Q: The target is isoform 2 of putative high affinity immunoglobulin gamma Fc receptor IB, from Catarrhini.

Target sequence: MWFLTTLLLWVPVDGQVDTTKAVITLQPPWVSVFQEETVTLHCEVLHLPGSSSTQWFLNGTATQTSTPSYRITSASVNDSGEYRCQRGLSGRSDPIQLEIHRGWLLLQVSSRVFMEGEPLALRCHAWKDKLVYNVLYYRNGKAFKFFHWNSNLTILKTNISHNGTYHCSGMGKHRYTSAGISQYTVKELFPAPVLNASVTSPLLEGNLVTLSCETKLLLQRPGL

Starting binder: SLSDEEIEEKMKNYPKALEIIKQYVSEEDARKALRAFVSQDDENGSSMYYVKLGKGGILFVIEKEGDEVELKVNLVDEDGLVEQKVYYMKALN

Computed backbone of the complex, before any changes:
């Protein structure tokens, strides 16, 4: 005879339907942030309001957080890693890599993977929002956008020509320099749209669009 | 801070950079661009110096790591960045 103690079997059943996978979104939407900044991850499942269970995983290890939102109020290096979530009977989400950085300048991007045609947001972000001027954005080492005063950059419709390594540079008020280098490889989920093509590569089987991003501080302030 | 004499002496370590910058702007502006770089008194450093030309200009970016120097020349018109050329050289001792 089972007693009430068997009611503690709370292990979720792993869902295998990809169309019901949980999805992680970030607020703010940047996959990298400075130490001490706030970032919130949201675990969302289509058509599943008020799920009673949420599991969060960091680097494969289950966390104690069970809420649909995973709030990091003051990021530390220990918060860097691969996040996944799962809600109710949903499949476990695709991973998101969150990186916590130190330094004075960080190139932030809205995604490491996206579909062709989706926008890519770039932010040349200074520590504590300090003023930055003469800002350049680079693709594969070649500058392609200049701002006299710092500004975000959005590539409205990404395609394969946007593949490559991105970084930014600019001048700070105290005449120190830094460039954040973020490398993302842009992959298509499917070829560029063709009005009448027979589809042999369904939407879910196309190439992924990924910008390659490699953060590199060209200089920390010299010890002068 | 460095004196004008100290800055002029440090500028002598970058003759190739000065030669290249002078191909784009006056010697006066080329020396100002190089002066902005050496005034940082850093072993590793970078600087930017903008020269306005008409409705656009040229942004010089000089970056140094150890004795390796990279000079980027960014041609800017009223619509934005037009072209970038990159030069590599070594600092003199």
């Amino acid at each position: 005879m089972w007693f009430l103690t068997t009611l503690l079997l709370w292990v979720p059943v792993d869902g295998q339907v990809d169309t019901t996978k949980a999805v992680i979104t970030l607020q703010p939407p940047w996959v990298s942030v400075f130490q001490e900044e706030t970032v919130t991850l949201h675990c969302e499942v289509l058509h599943l309001p008020g799920s009673s269970s949420t599991q969060w995983f960091l680097n494969g290890t289950a966390t104690q957080t069970s809420t649909p939102s995973y709030r990091i109020t003051s990021a530390s290096v220990n918060d860097s890693g691969e996040y996944r979530c799962q809600r109710g009977l949903s499949g476990r989400s695709d991973p998101i890599q969150l990186e916590i950085h130190r330094g004075w300048l960080l190139l932030q991007v809205s995604s490491r993977v996206f579909m062709e045609g989706e926008p890519l947001a770039l932010r040349c972000h200074a520590w504590k929002d300090k003023l930055v001027y003469n800002v350049l954005y680079y693709r594969n080492g070649k500058a392609f956008k200049f701002f006299h005063w710092n500004s975000n950059l959005t590539i409205l419709k990404t395609n394969i020509s946007h593949n490559g390594t991105y970084h930014c540079s600019g001048m700070g008020k105290h005449r120190y320099t830094s460039a954040g280098i973020s490398q993302y490889t842009v992959k298509e989920l499917f070829p560029a749209p063709v009005l009448n093509a027979s589809v042999t590569s369904p939407l879910l089987e196309g190439n992924l669009v990924t910008l390659s991003c490699e953060t590199k501080l060209l200089l920390q302030r010299p010890g002068l | 801070s460095l004196s004008d004499e100290e800055i002029e002496e440090k500028m002598k370590n970058y003759p190739k950079a000065l030669e290249i910058i002078k191909q784009y702007v006056s010697e006066e502006d080329a020396r100002k661009a190089l002066r902005a770089f050496v005034s940082q008194d850093d072993e590793n450093g970078s600087s930017m110096y903008y020269v306005k030309l008409g409705k656009g200009g040229i942004l010089f970016v000089i970056e140094k790591e150890g004795d390796e120097v990279e000079l980027k020349v960014n041609l800017v018109d009223e619509d934005g960045l037009v072209e970038q050329k990159v030069y590599y050289m070594k600092a003199l001792n």

A: All structures and binding effects here are computed predictions, and experiments might show otherwise.

Q: Predict the consequence of Q40E for target engagement.

A: Probably no change. The binder's loop residue Gln40 grazes the target's Arg175. Glutamate forms a salt bridge with it and the pose shifts, but exposed charge pairs often earn little. The starting design remains the parent.

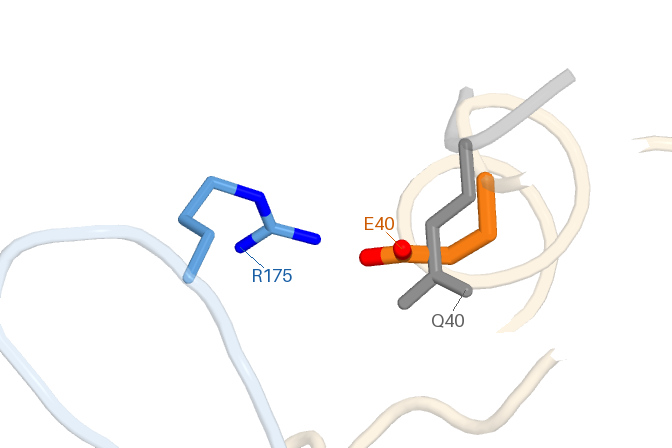
Q40E near the target's Arg175, with the old binder laid onto the new pose (old side chain gray, new orange, target blue). Each close-up shows one of several predicted models, with close polar atoms joined by dashes; the text goes by what most predictions agree on, which may be fewer bonds.

Q: Would E83D be a step backward for this binder?

A: No, a predicted step forward. Glu83, in the binder's fourth strand, has no steady target contact, while the shorter aspartate brushes the target's Lys142. The pose shifts and binder Leu81 gains packing on target Lys145, so the benefit may come from reseating the strand. This mutant becomes the parent.

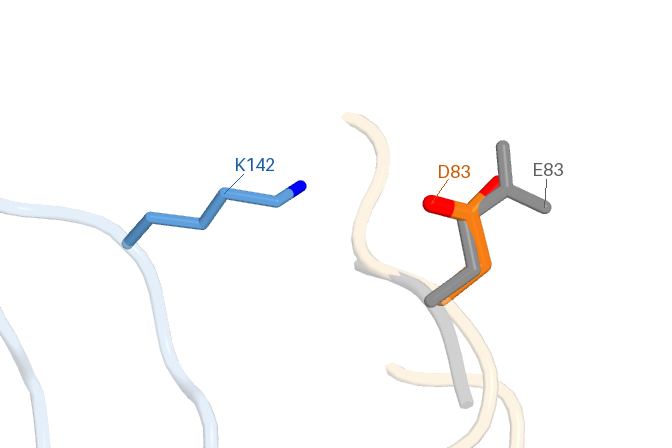
E83D with the target's Lys142.

Q: Relative to the parent, would I21Y with V86T be expected to raise or lower binding?

A: Lower it sharply, the prediction says, leaving no reliable pose. Neither Ile21, in the binder's second helix, nor Val86, in its fourth strand, steadily touches the target. The fold may suffer, but this pair cannot show which substitution is responsible.

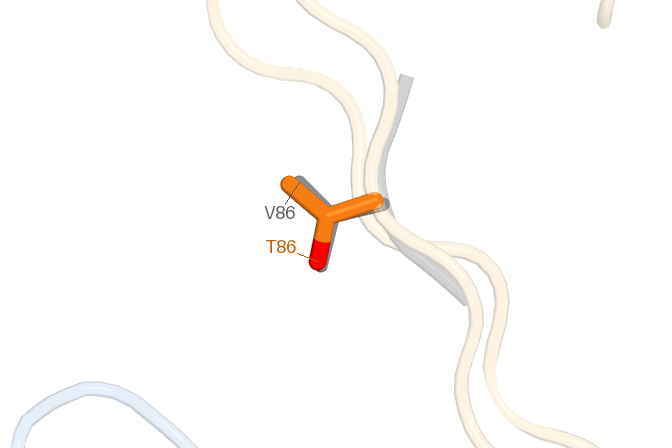
V86T, with no target residue close enough to draw.

Q: What's the likely effect of Q40E on the current parent?

A: Likely no real change. Gln40 now has no steady contact, and glutamate only skims the target's Arg175 and Tyr176 as the pose shifts. It is not kept.

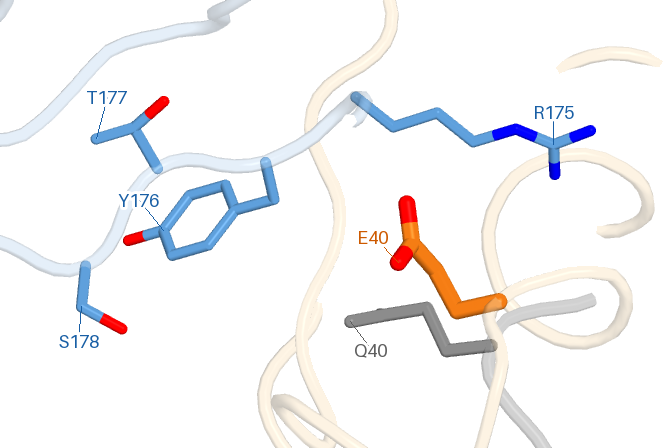
Q40E with target residues Arg175 through Ser178.

Q: Would E63R help or hurt the interaction?

A: Hurt badly, by prediction, with no dependable pose. Glu63, in the binder's second strand, makes no lasting target contact, so the contacts don't explain why this charge reversal costs so much.

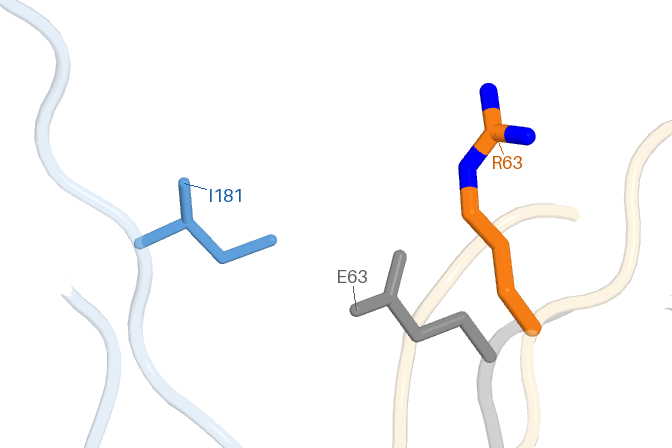
E63R with the target's Ile181.

Q: Does the mutant with S46T and E63D show enhanced predicted affinity over the parent?

A: No, predicted affinity is greatly diminished and the placement becomes uncertain. Ser46, in the binder's first strand, lightly touches the target's Thr177 and Ser178. Threonine adds a branch there, while aspartate keeps the charge at 63 but shortens its reach. Either could be responsible.

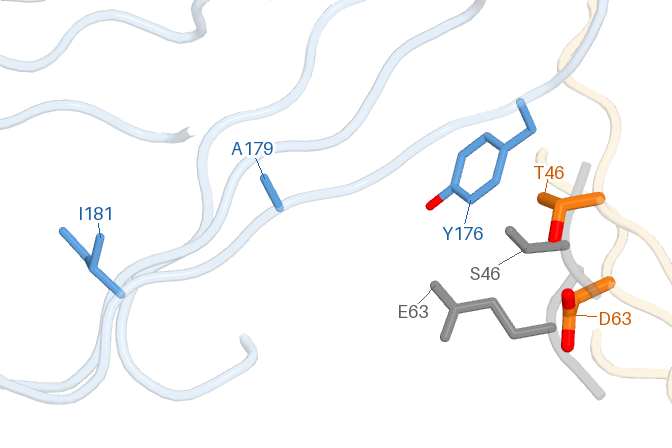
S46T and E63D with the target's Tyr176, Ala179 and Ile181.

Q: Predict the consequence of V61Y.

A: Probably much weaker engagement, without a credible pose. Val61, in the binder's second strand, grazes the target's Leu136 and Tyr138. A tyrosine ring may be too bulky to fit against them.

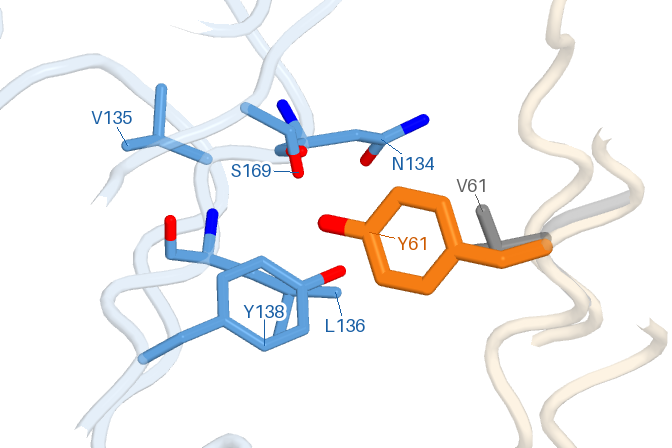
V61Y laid onto the parent's pose, with target residues including Leu136 and Tyr138.

Q: Would L59A with V86T be a step backward?

A: No, a modelled step forward, and both enter the parent. The binder's second-strand Leu59 packs against the target's Asn134, Leu136 and Phe146, whereas alanine just reaches Phe146. Binder Lys72 gains a hydrogen bond to the target's Gly141 backbone, and binder Met48 loses its packing on target Gly170.

A smaller side chain may let the sheet settle differently, though neither substitution is isolated. Thr86 stays off the target, and its acceptance here casts suspicion on I21Y in the earlier pair.

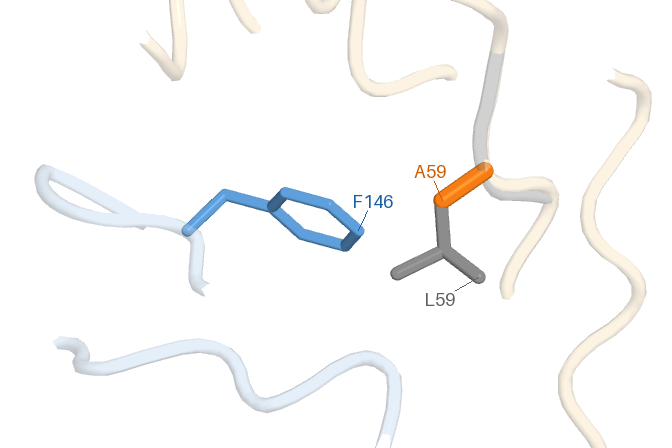
L59A with the target's Phe146, the old binder laid onto the new pose.

Q: Would L81N be expected to raise or lower binding?

A: Raise it, most likely. The binder's fourth-strand Leu81 rests on the target's Ala143, Phe144 and Lys145, while asparagine only brushes the latter two. However, binder Asp79 gains a backbone hydrogen bond to Lys145, Gly80 pairs its backbone with the target's Phe146, and Val82 gains packing on Ala143.

Removing leucine seems to let the strands pair more closely, outweighing the loss of binder Tyr50's contact with target His148 and of the Lys72 hydrogen bond. This is the new parent.

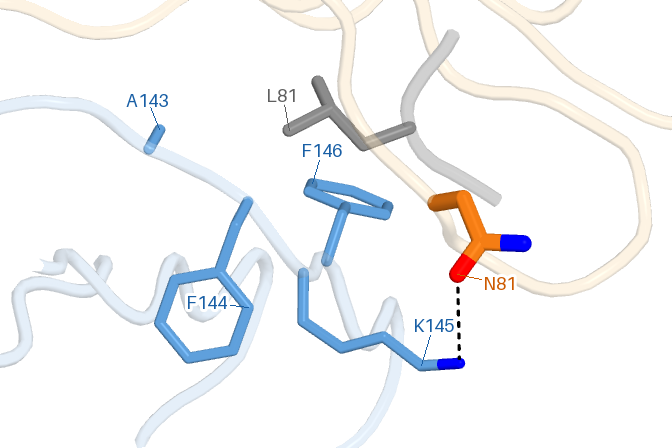
L81N with target residues Ala143 through Phe146.

Q: What's the likely effect of V82H?

A: Likely a large loss, with no trustworthy pose. The binder's Val82 packs along the target strand from Ala143 to Phe146 and shares a backbone hydrogen bond with Phe144. A larger, polar ring probably fits poorly where compact, strand-favoring valine sits.

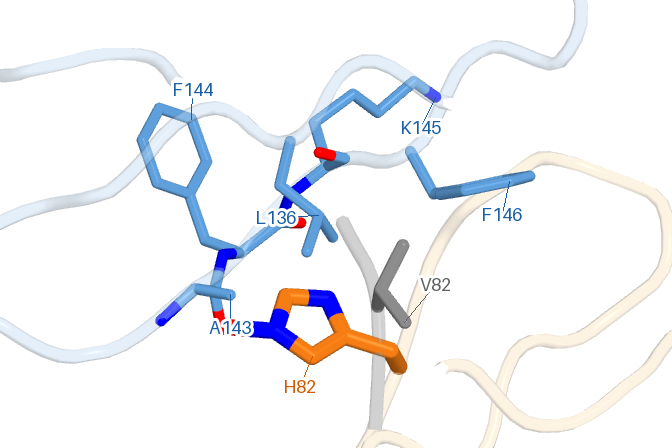
V82H with the target's Leu136 and Ala143 through Phe146.

Q: Would Y50H with V61A help or hurt?

A: Hurt considerably, the prediction says. The binder's first-strand Tyr50 lies against the target's Asn134 and Phe146, and histidine keeps only Phe146. Binder Val61 now packs on target Tyr176, a contact alanine loses. Both substitutions thin the packing, so their shares of the loss are unclear.

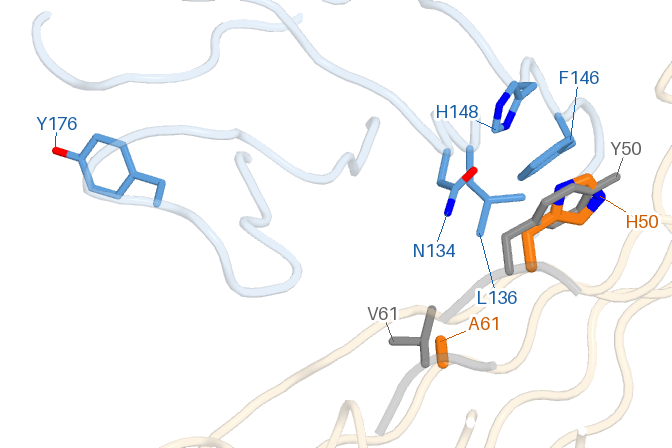
Y50H and V61A with target residues including Asn134, Phe146 and Tyr176.

Q: Is S46Q predicted to enhance affinity over the parent?

A: No, computed affinity is comparable. The binder's Ser46 grazes the target's Tyr176, and the longer glutamine also skims Ser169. Such glancing contacts seem to add little, and the parent stays.

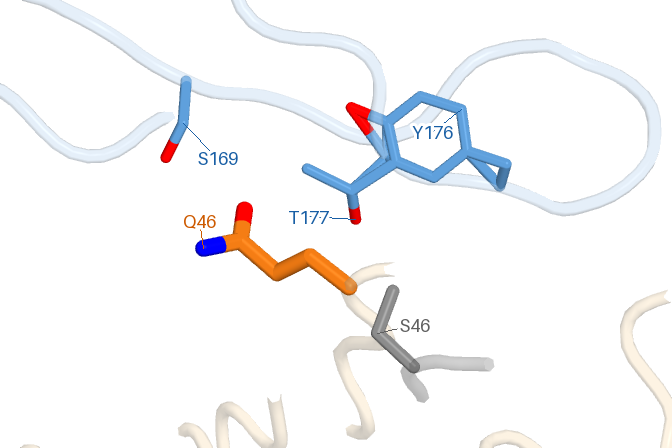
S46Q with the target's Ser169, Tyr176 and Thr177.

Q: Predict the consequence of V82E.

A: Probably far weaker engagement, with no reliable placement. Glutamate would put a charge where the binder's valine packs against the target's Ala143 to Phe146. As with histidine, a larger polar side chain appears unwelcome.

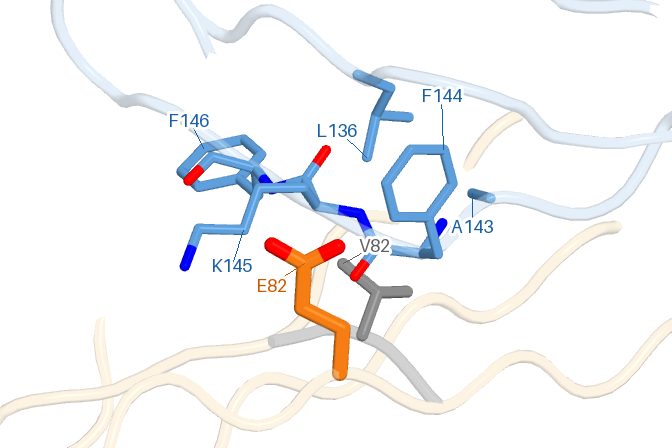
V82E laid onto the parent's pose, with the target's Leu136 and Ala143 through Phe146.

Q: Would V76H be a step backward?

A: No, more like standing still in the predictions. At this third-strand binder position, valine and histidine both pack on the target's Phe146, and binder Tyr50 regains target His148. The site seems to have room for a ring, but the substitution is not kept.

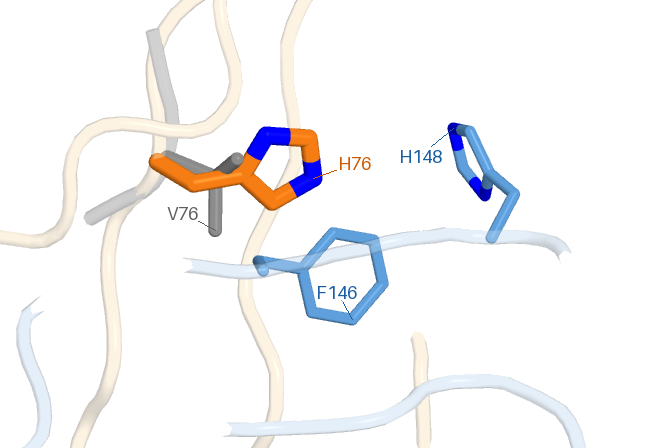
V76H with the target's Phe146 and His148.

Q: Would N81E be expected to raise or lower binding?

A: Neither; it is predicted to leave binding unchanged. The binder's Asn81 lightly touches the target's Phe144 and Lys145, and glutamate forms a salt bridge with that lysine. The cost of shedding water may cancel the attraction. Asn81 stays.

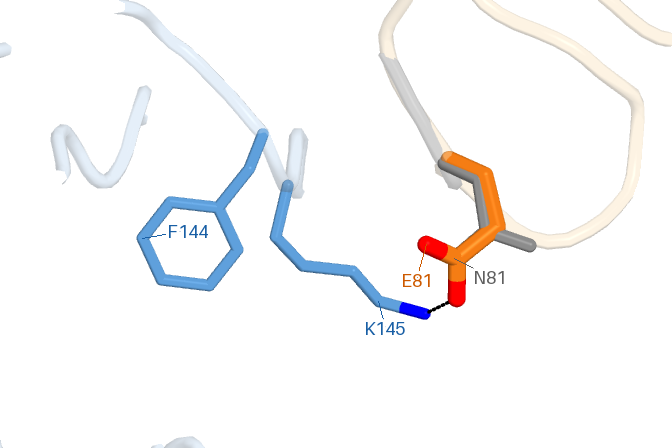
N81E with the target's Phe144 and Lys145.

Q: What's the likely effect of G80S with N81D?

A: Likely no real change. Binder Ser80 keeps glycine's backbone pairing with the target's Phe146, adds a hydrogen bond to that backbone and packs on Phe147. Asp81 trades asparagine's light contacts for a salt bridge with target Lys145. The extra contacts bring no net benefit, so neither substitution is kept.

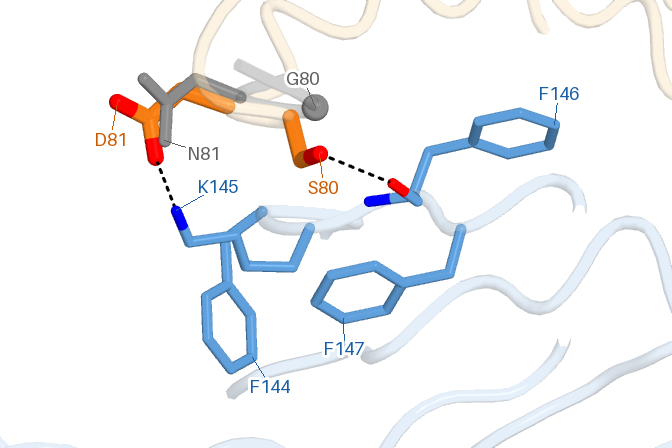
G80S and N81D with target residues Phe144 through Phe147.

Q: Would K72I with N74I help or hurt?

A: Hurt, by prediction. In the binder's third strand, Lys72 grazes the target's Tyr138 and Gly141, which isoleucine fails to do. Position 74 packs on target Leu136 as either asparagine or isoleucine. Binder Val82 loses its backbone bond to target Phe144, suggesting that one or both substitutions disturb the strand pairing.

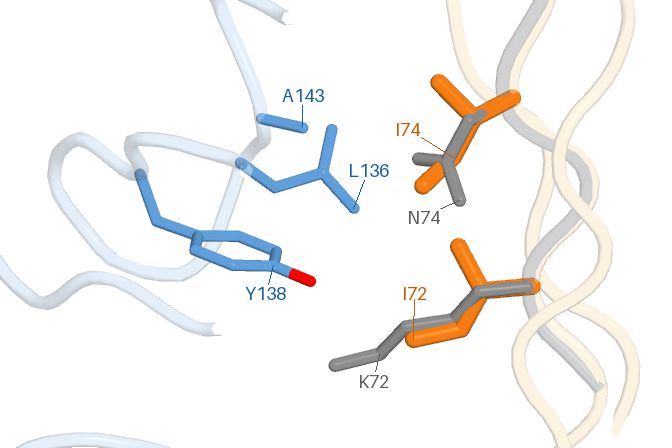
K72I and N74I with the target's Leu136, Tyr138 and Ala143, the old binder laid onto the new pose.

Q: Does M48V with V82L enhance modelled affinity over the parent?

A: No, predicted affinity is diminished. The binder's first-strand Met48 packs on the target's Asn134, Leu136, Met171 and Tyr176. Valine loses Tyr176 but adds a backbone hydrogen bond to Asn134. Binder Leu82 keeps valine's packing yet loses the backbone bond to target Phe144.

Binder Tyr50 regains target His148, while Gln84 loses its packing on target Lys142. Shorter reach at 48 or looser strand pairing could each explain the decline.

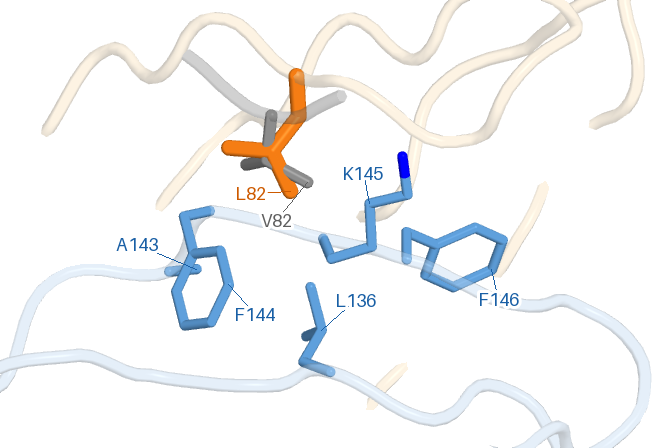
V82L with the target's Leu136 and Ala143 through Phe146.

Q: Which design is best overall?

A: The one carrying L59A, L81N, E83D and V86T. It is predicted to bind far better than the start, with a confidently modelled interface.

Its sequence: SLSDEEIEEKMKNYPKALEIIKQYVSEEDARKALRAFVSQDDENGSSMYYVKLGKGGIAFVIEKEGDEVELKVNLVDEDGNVDQKTYYMKALN

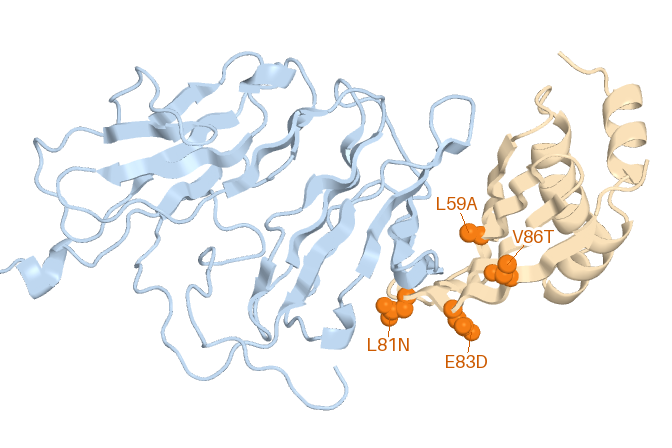
The final complex, target pale blue and binder pale orange, with side chains that differ from the start as orange spheres.

Q: What does this target want from a binder?

A: The predictions favor a strand paired with the target's Ala143 to Phe146. The binder's Asp79, Gly80, Val82 and Gln84 supply the hydrogen bonds, with compact, nonpolar valine preferred at 82. Asparagine beats leucine at 81, and acidic residues do about as well there. Aspartate beats glutamate at 83.

Beside that strand, they favor close packing from the binder's sheet: long, flexible Met48 on the target's Leu136, Met171 and Tyr176, aromatic Tyr50 on Asn134 and Phe146, mid-sized Val61 on Tyr176, and Asn74 on Leu136. Small Ala59 and either valine or histidine at 76 also meet Phe146.

They disfavor histidine or glutamate at binder position 82, tyrosine at 61, arginine at 63, and paired substitutions that thin the packing or loosen the backbone pairing. Added salt bridges to the target's Lys145 or Arg175 bring no predicted gain.